Scientist: A tyrosine sits beside a stretch of aliphatic side chains on our target, the BTB domain of the putative BTB/POZ domain and WD-repeat protein R61 from Acanthamoeba polyphaga mimivirus.

The target sequence is: SNINLILNDEHHTETLNVDKKILIEKCEYFSRMLTQFSEINADTITIKVVDSNIAKNVIMSMFSDIDIYKN

The starting 94-residue minibinder is: QTFEYKGLTIPKLTLTYDKKTKKVIYKFEGTDKDGNKVIKVYIVESDKFDKWDFDNLTAEEIFLILSDAFNSLKDEDDRDFILNRIIHVLVNGQ

Folding the sequences together gives this model.
């Protein structure tokens, strides 16, 4: 099933709809959050991040073979 | 030192730069779920960081150095391992 990730920083919000199973498989942070805590049944999760655009790009790299770029 | 997140050990990361060989050394040290010490080391050739102070890196600098490893490594498990640390930095600011 899919999950909606809302990525908030001080200035912007980015939203992703991604496969929950792949997210859990590829990322220890999400694996711990989605399998060991109250978020296990959530269909939407809001996360505070340093930079929402960068965080979106990094998370999307779990689902495709892309490089992470920063100016 | 070993960092913990929600009851699980997050590896300690030490970044060093060997200016002579132009190599960045990514050393991860942690403890697995059974209490065993785990050490993973990645070595990536790069001249992008030769003037940076590896003893006093900012979170942004750490993010950029980790991103270079992610882009350079070809093994999917190694890329996933590096990506996990990048996520930790983006969420925790360090």
């Amino acid at each position: 099933s899919n999950i909606n990730l809302i990525l908030n920083d001080e200035h912007h919000t980015e939203t992703l709809n991604v496969d929950k199973k792949i997210l859990i498989e590829k990322c220890e942070y999400f694996s711990r959050m989605l399998t060991q805590f109250s978020e296990i049944n959530a269909d939407t999760i809001t996360i505070k991040v340093v930079d929402s655009n960068i965080a979106k790009n990094v998370i999307m790299s779990m689902f495709s073979d892309i490089d992470i770029y920063k100016n | 030192q070993t960092f913990e997140y929600k009851g699980l050990t997050i590896p300690k990361l030490t970044l060093t730069y060997d200016k002579k060989t132009k190599k960045v050394i990514y050393k991860f040290e942690g403890t697995d779920k059974d209490g065993n010490k785990v050490i993973k080391v990645y070595i990536v050739e790069s001249d992008k960081f030769d003037k940076w102070d590896f003893d006093n890196l900012t979170a942004e600098e750490i993010f950029l150095i980790l991103s270079d490893a992610f882009n350079s490594l070809k093994d999917e498990d190694d890329r996933d391992f590096i990506l996990n640390r990048i996520i930790h930095v983006l969420v925790n600011g360090q």

Colleague: Every structure and binding verdict here comes from computation rather than experiment.

Scientist: I'm tempted to drop the candidate with binder substitutions E60K and F63T. Would I miss a better binder?

Colleague: Yes, it's predicted to bind far better and becomes the incumbent. In binder helix 1, E60 has no steady contact, whereas K60 forms a salt bridge with target D51 and rests against I54. T63 largely gives up phenylalanine's contacts with target I54, V58 and I68, while binder A59 and L64 gain packing. Charge pairing and a closer fit may both contribute.

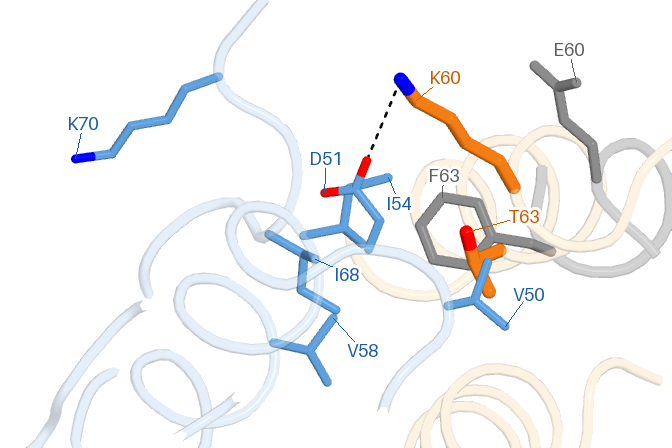
E60K and F63T near target D51, I54 and V58, with old side chains gray, new ones orange and target residues blue. Here and below, any dashes link polar atoms that lie close in one sampled model; the text goes by what most predictions agree on, which may be fewer bonds.

Scientist: Does L83S with L90W give better affinity than the incumbent has?

Colleague: No, far poorer predicted affinity. In binder helix 2, serine loosens position 83's hold on target M62. Tryptophan trades leucine's contacts with target I54 and V58 for others, including I47 and I59, and the binder shifts, perhaps to accommodate the ring.

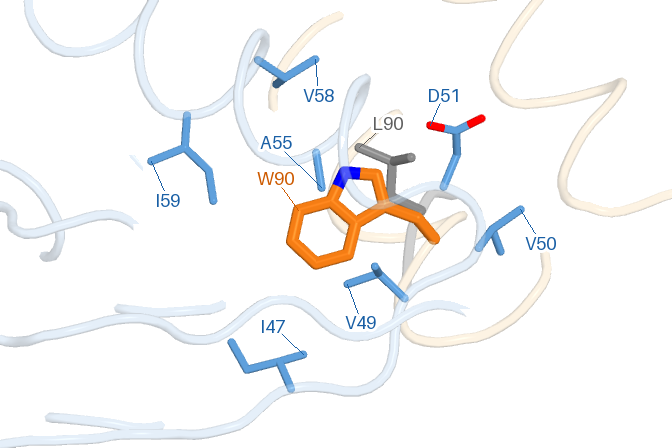
L90W near target I47, V50 and I59.

Scientist: Is the E4Q, V89W candidate a weaker or stronger partner?

Colleague: Weaker, the predictions suggest. Before and after, position 4 only grazes target E28 and R32, and position 89 grazes V50. Binder A59 loses packing and K6 gains a hydrogen bond, leaving no clear explanation.

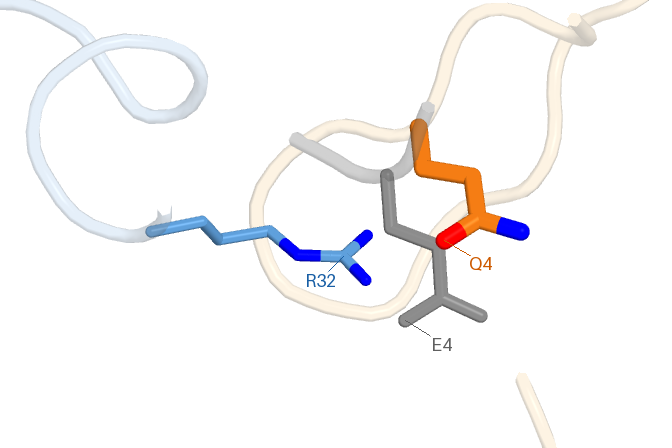
E4Q near target R32.

Scientist: Should the combination of L64K, R79K and D80R be avoided?

Colleague: Not necessarily; it's predicted to be neutral, so the incumbent stays. K64 loosens contact with target I54, and position 79 has no steady partner either way. R80 exchanges a salt bridge to target K26 for packing there and a hydrogen bond to E25's backbone, possibly compensating.

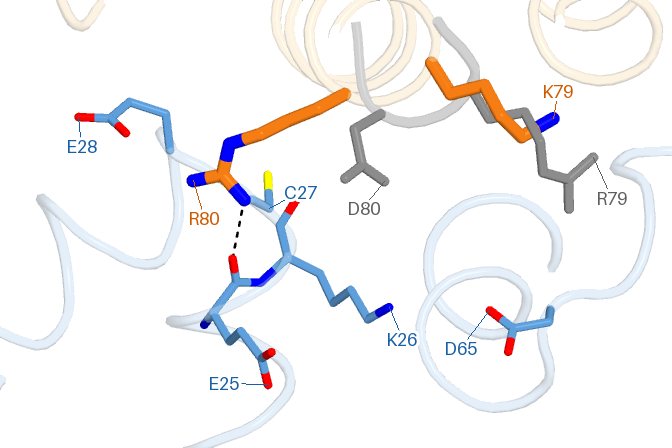
D80R and R79K near target E25, K26 and D65.

Scientist: Are L64R and L83V expected to increase affinity?

Colleague: Yes, an increase is expected, and both carry forward. Position 64 moves from target I54 to Y69, while valine preserves the hydrophobic contact with M62. Arginine's long side chain may suit the aromatic ring, but neither substitution is isolated.

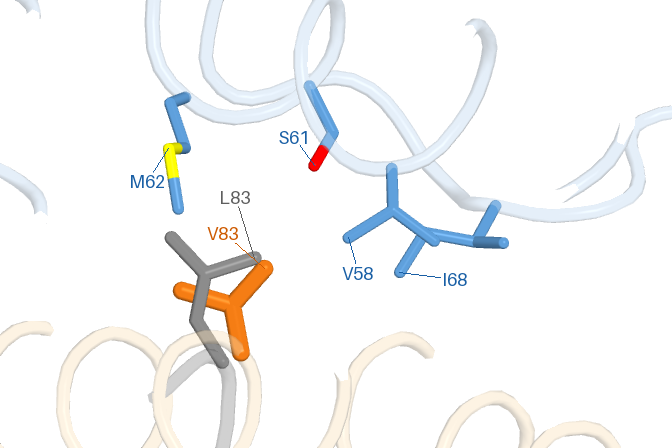
L83V near target V58 and M62.

Scientist: What would you expect F70Y and L90N to do to binding strength?

Colleague: Weaken it greatly, by prediction. Y70 keeps target I68 and adds S61. N90 gains hydrogen bonds to the target backbone at V50 and D51 but abandons I54, A55 and V58. Those bonds seem a poor replacement for burying leucine.

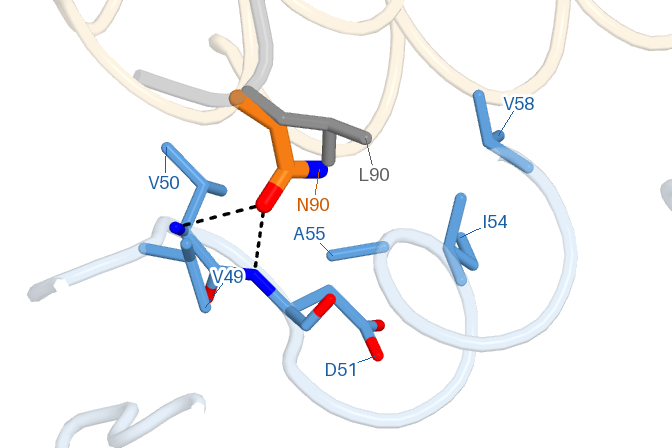
L90N near target V50, D51 and A55.

Scientist: Would skipping S67I, F70K and V83L mean missing a better binder?

Colleague: Yes, predicted binding improves, making this the incumbent. Position 67 moves from target I68 to V58, where isoleucine plausibly extends the hydrophobic interface. K70 gives up target I68 and only brushes S61, and the restored L83 still meets M62.

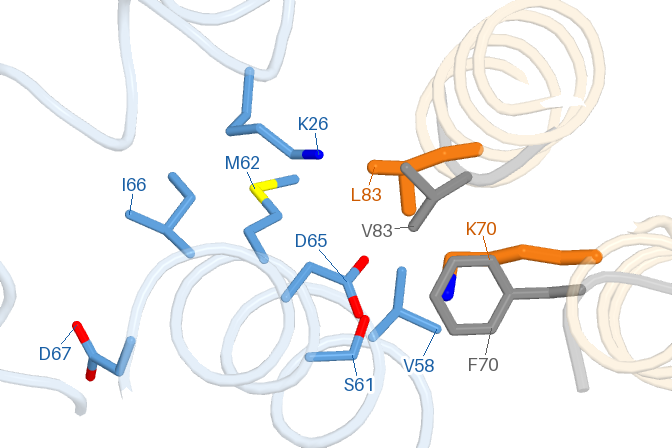
V83L and F70K near target V58, S61 and M62.

Scientist: Does I67F with V91F improve on the incumbent's affinity?

Colleague: No, computed affinity is poorer. F67 leaves target V58 for D67, I68 and Y69. F91 keeps target Y29 and adds F30, I47 and V49. The rings reach further, but that may not repay losing V58, along with binder R64's contact with target I54.

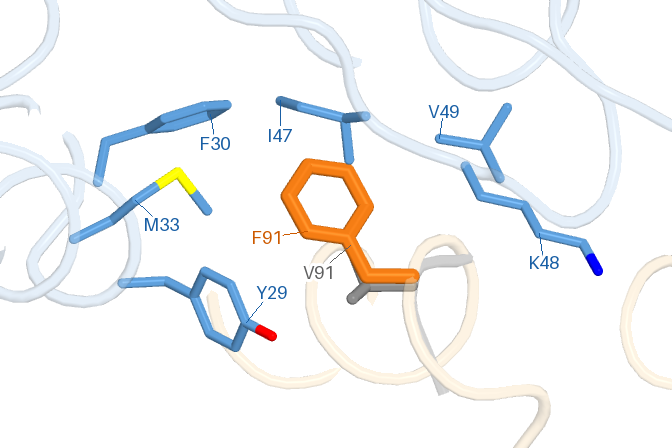
V91F near target Y29, F30, I47 and V49.

Scientist: Do I86F and G93M make a weaker or stronger partner?

Colleague: Much weaker, as modelled. In the incumbent, I86 lies against target V58 and G93 skims V50. The candidate can't be placed reliably, so crowding by phenylalanine is only a guess.

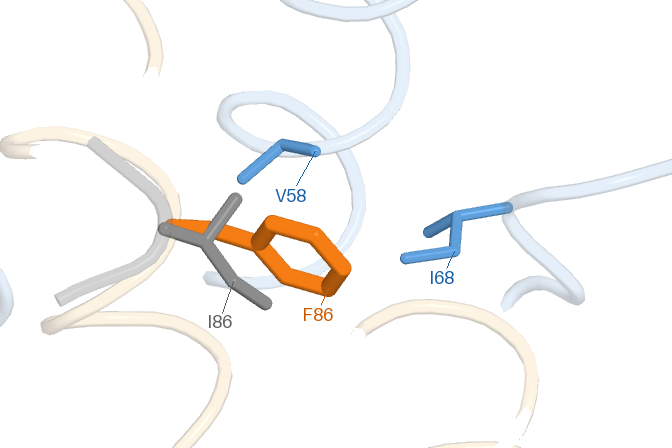
I86F near target V58 and I68.

Scientist: Should I avoid E4D with E76R?

Colleague: Yes, predicted binding drops. D4 loses glutamate's faint contacts. Position 76, previously unengaged, forms a salt bridge with target D65 but also approaches positively charged K26, which may repel it. Binder K60 and R64 both lose target I54.

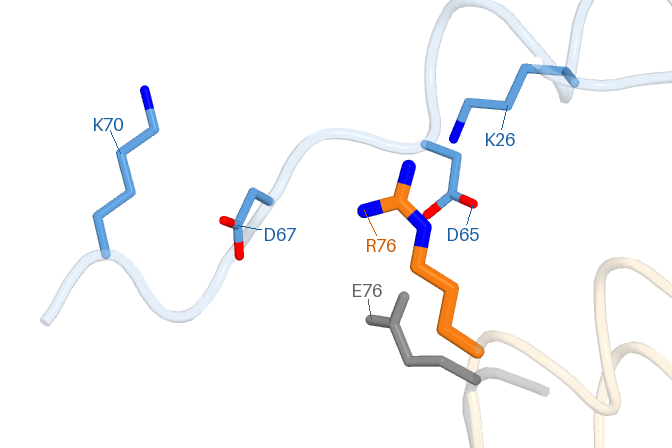
E76R near target K26 and D65.

Scientist: Are E4P, K70R and D80S expected to raise affinity?

Colleague: No change is expected, and they aren't kept. P4 settles against target R32, R70 hydrogen-bonds to target S61, and position 80 still only grazes K26. Losses elsewhere, including binder I87's contact with target V58, may offset the gains.

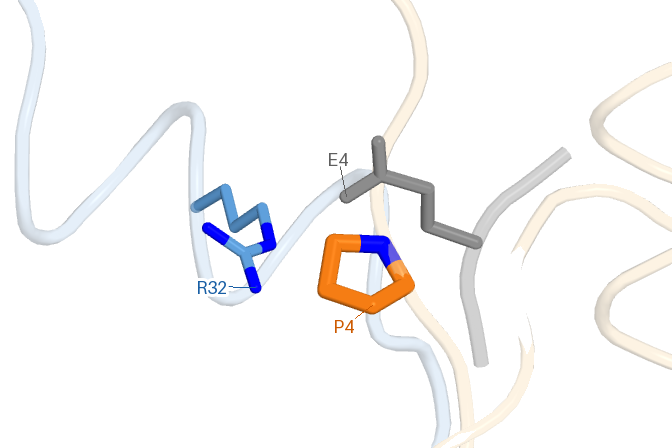
E4P near target R32.

Scientist: What, if anything, would N84L and L90F do to binding?

Colleague: I'd expect them to weaken it sharply. Leucine lacks the amide that suits N84 to hydrogen bonding with the target backbone at K26 and E28, and phenylalanine may overfill L90's place. With no trustworthy bound arrangement, both explanations are tentative.

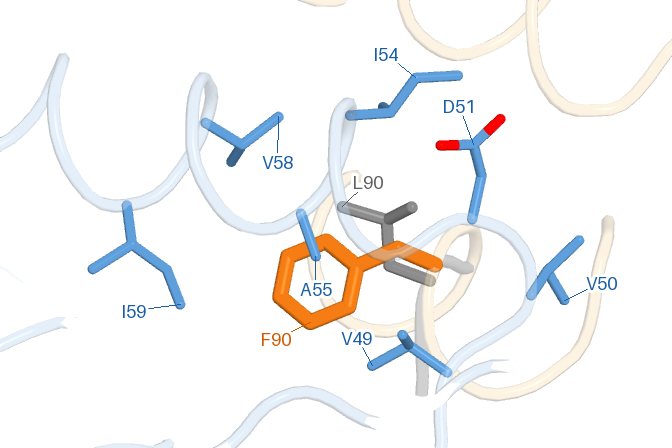
L90F near target I54, A55 and V58.

Scientist: Would I overlook a better binder by dropping I39T, I43T and K51D?

Colleague: No, predicted binding is about the same, and the incumbent stands. Binder positions 39 and 43 lie in strand 3 and position 51 in a loop, none steadily touching the target before or after.

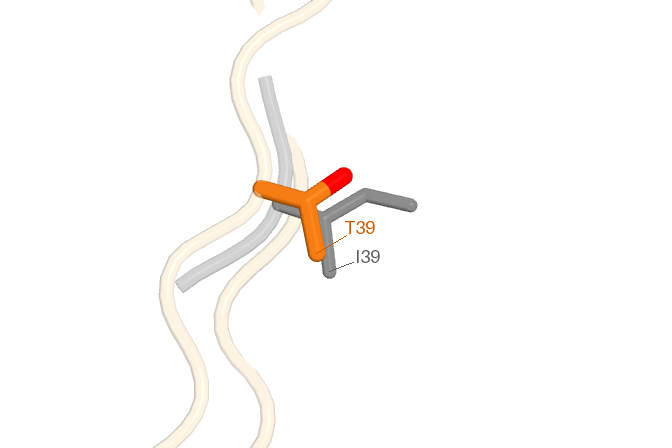
I39T, with no target residue close enough to draw.

Scientist: Do E4L, R64K and L90H give better affinity?

Colleague: No, modelled affinity is far poorer. L4 gains packing with target R32, while position 64 loses I54. H90 keeps the backbone bond to target V50 and adds one to D51, but loses V58. A polar ring seems ill suited to this hydrophobic patch.

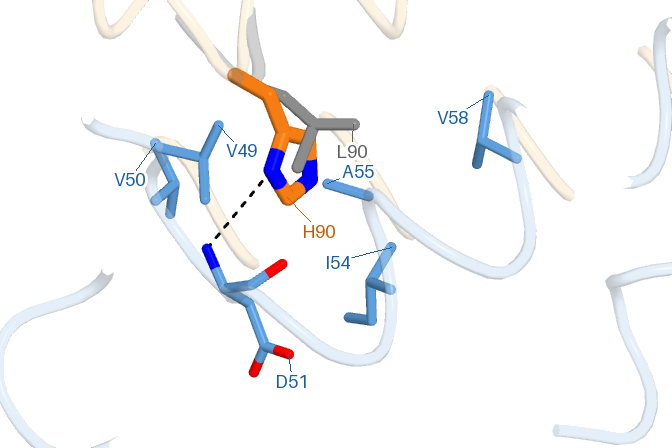
L90H near target V50, D51 and V58.

Scientist: Is the Y5I, K60E candidate weaker or stronger?

Colleague: Weaker, it appears from the predictions. Position 5 swaps packing against target E28 for a backbone hydrogen bond. E60 still touches target I54, but the salt bridge with D51 gives way to neighbouring negative charges, a likely penalty.

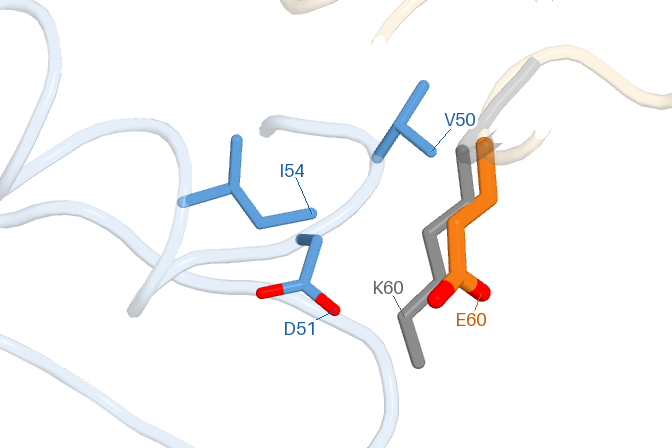
K60E near target D51 and I54.

Scientist: Is E4A with I86F something to avoid?

Colleague: Yes, computed binding falls steeply, and the new contacts can't be trusted. E4 only brushes the target, whereas I86 meets target V58. Suspicion falls on I86F again, though it isn't isolated.

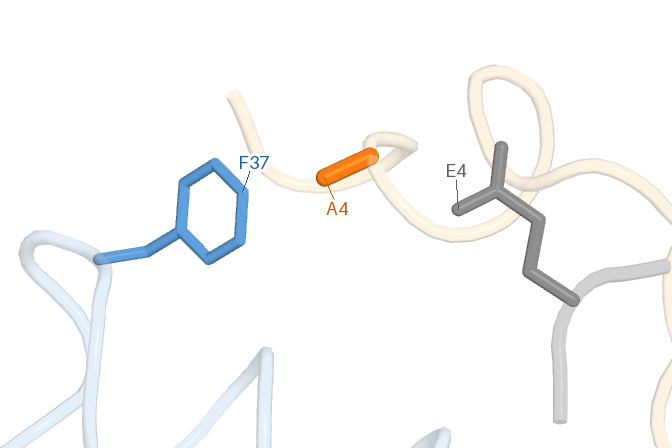
E4A near target F37, with the candidate laid onto the incumbent's pose.

Scientist: Is an affinity increase expected from A59M, I67M and G93I?

Colleague: No, a large decrease is expected. The methionines retain their respective contacts with target V50 and V58, I93 reaches target Y29, and binder R64 loses target I54. These contacts don't explain so large a fall.

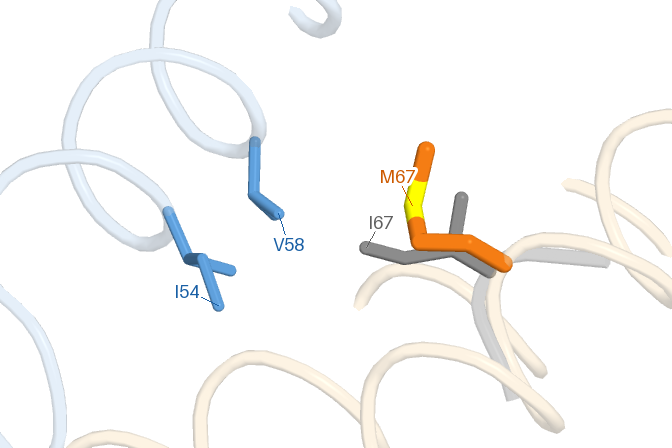
I67M near target I54 and V58.

Scientist: How would you expect K6H, I86F and L90V to affect binding?

Colleague: They're predicted to weaken it greatly. The incumbent's K6 makes a backbone hydrogen bond with target E28, while I86 and L90 share target V58. Enlarging one and shortening the other may spoil that fit, but the candidate's placement is too uncertain to tell.

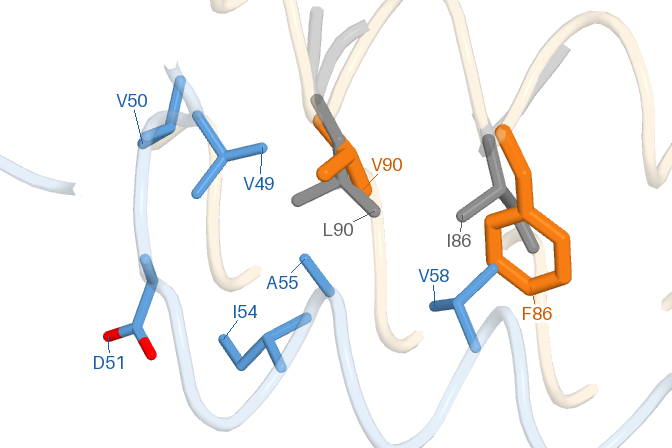
L90V and I86F near target I54, A55 and V58.

Scientist: Which design comes out best overall?

Colleague: The one carrying E60K, F63T, L64R, S67I and F70K, predicted to bind far better than the start: QTFEYKGLTIPKLTLTYDKKTKKVIYKFEGTDKDGNKVIKVYIVESDKFDKWDFDNLTAKEITRILIDAKNSLKDEDDRDFILNRIIHVLVNGQ

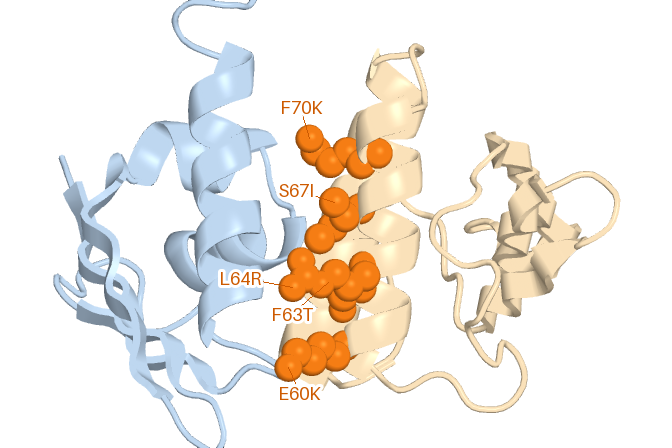
The whole final complex, with the target pale blue, the binder pale orange and side chains differing from the start as orange spheres.

Scientist: So what does this target want from a binder?

Colleague: The predictions favor an aliphatic face on binder helix 2: leucine or valine at 83 against target M62, isoleucines at 86 and 87 against V58, valine at 91 against Y29, and leucine at 90 against I54, A55 and V58. Hydrogen bonds to the target backbone come from binder N84 and the backbone of L90. On helix 1, they favor lysine at 60 opposite target D51, with threonine at 63, arginine at 64 and isoleucine at 67.

Substitutions come in groups, so individual roles are inferred. Still, every candidate replacing L90 or carrying I86F is predicted to bind far worse. The predictions argue against those substitutions, against like charges near target D51 or K26, and against adding bulk simply to touch more of the target.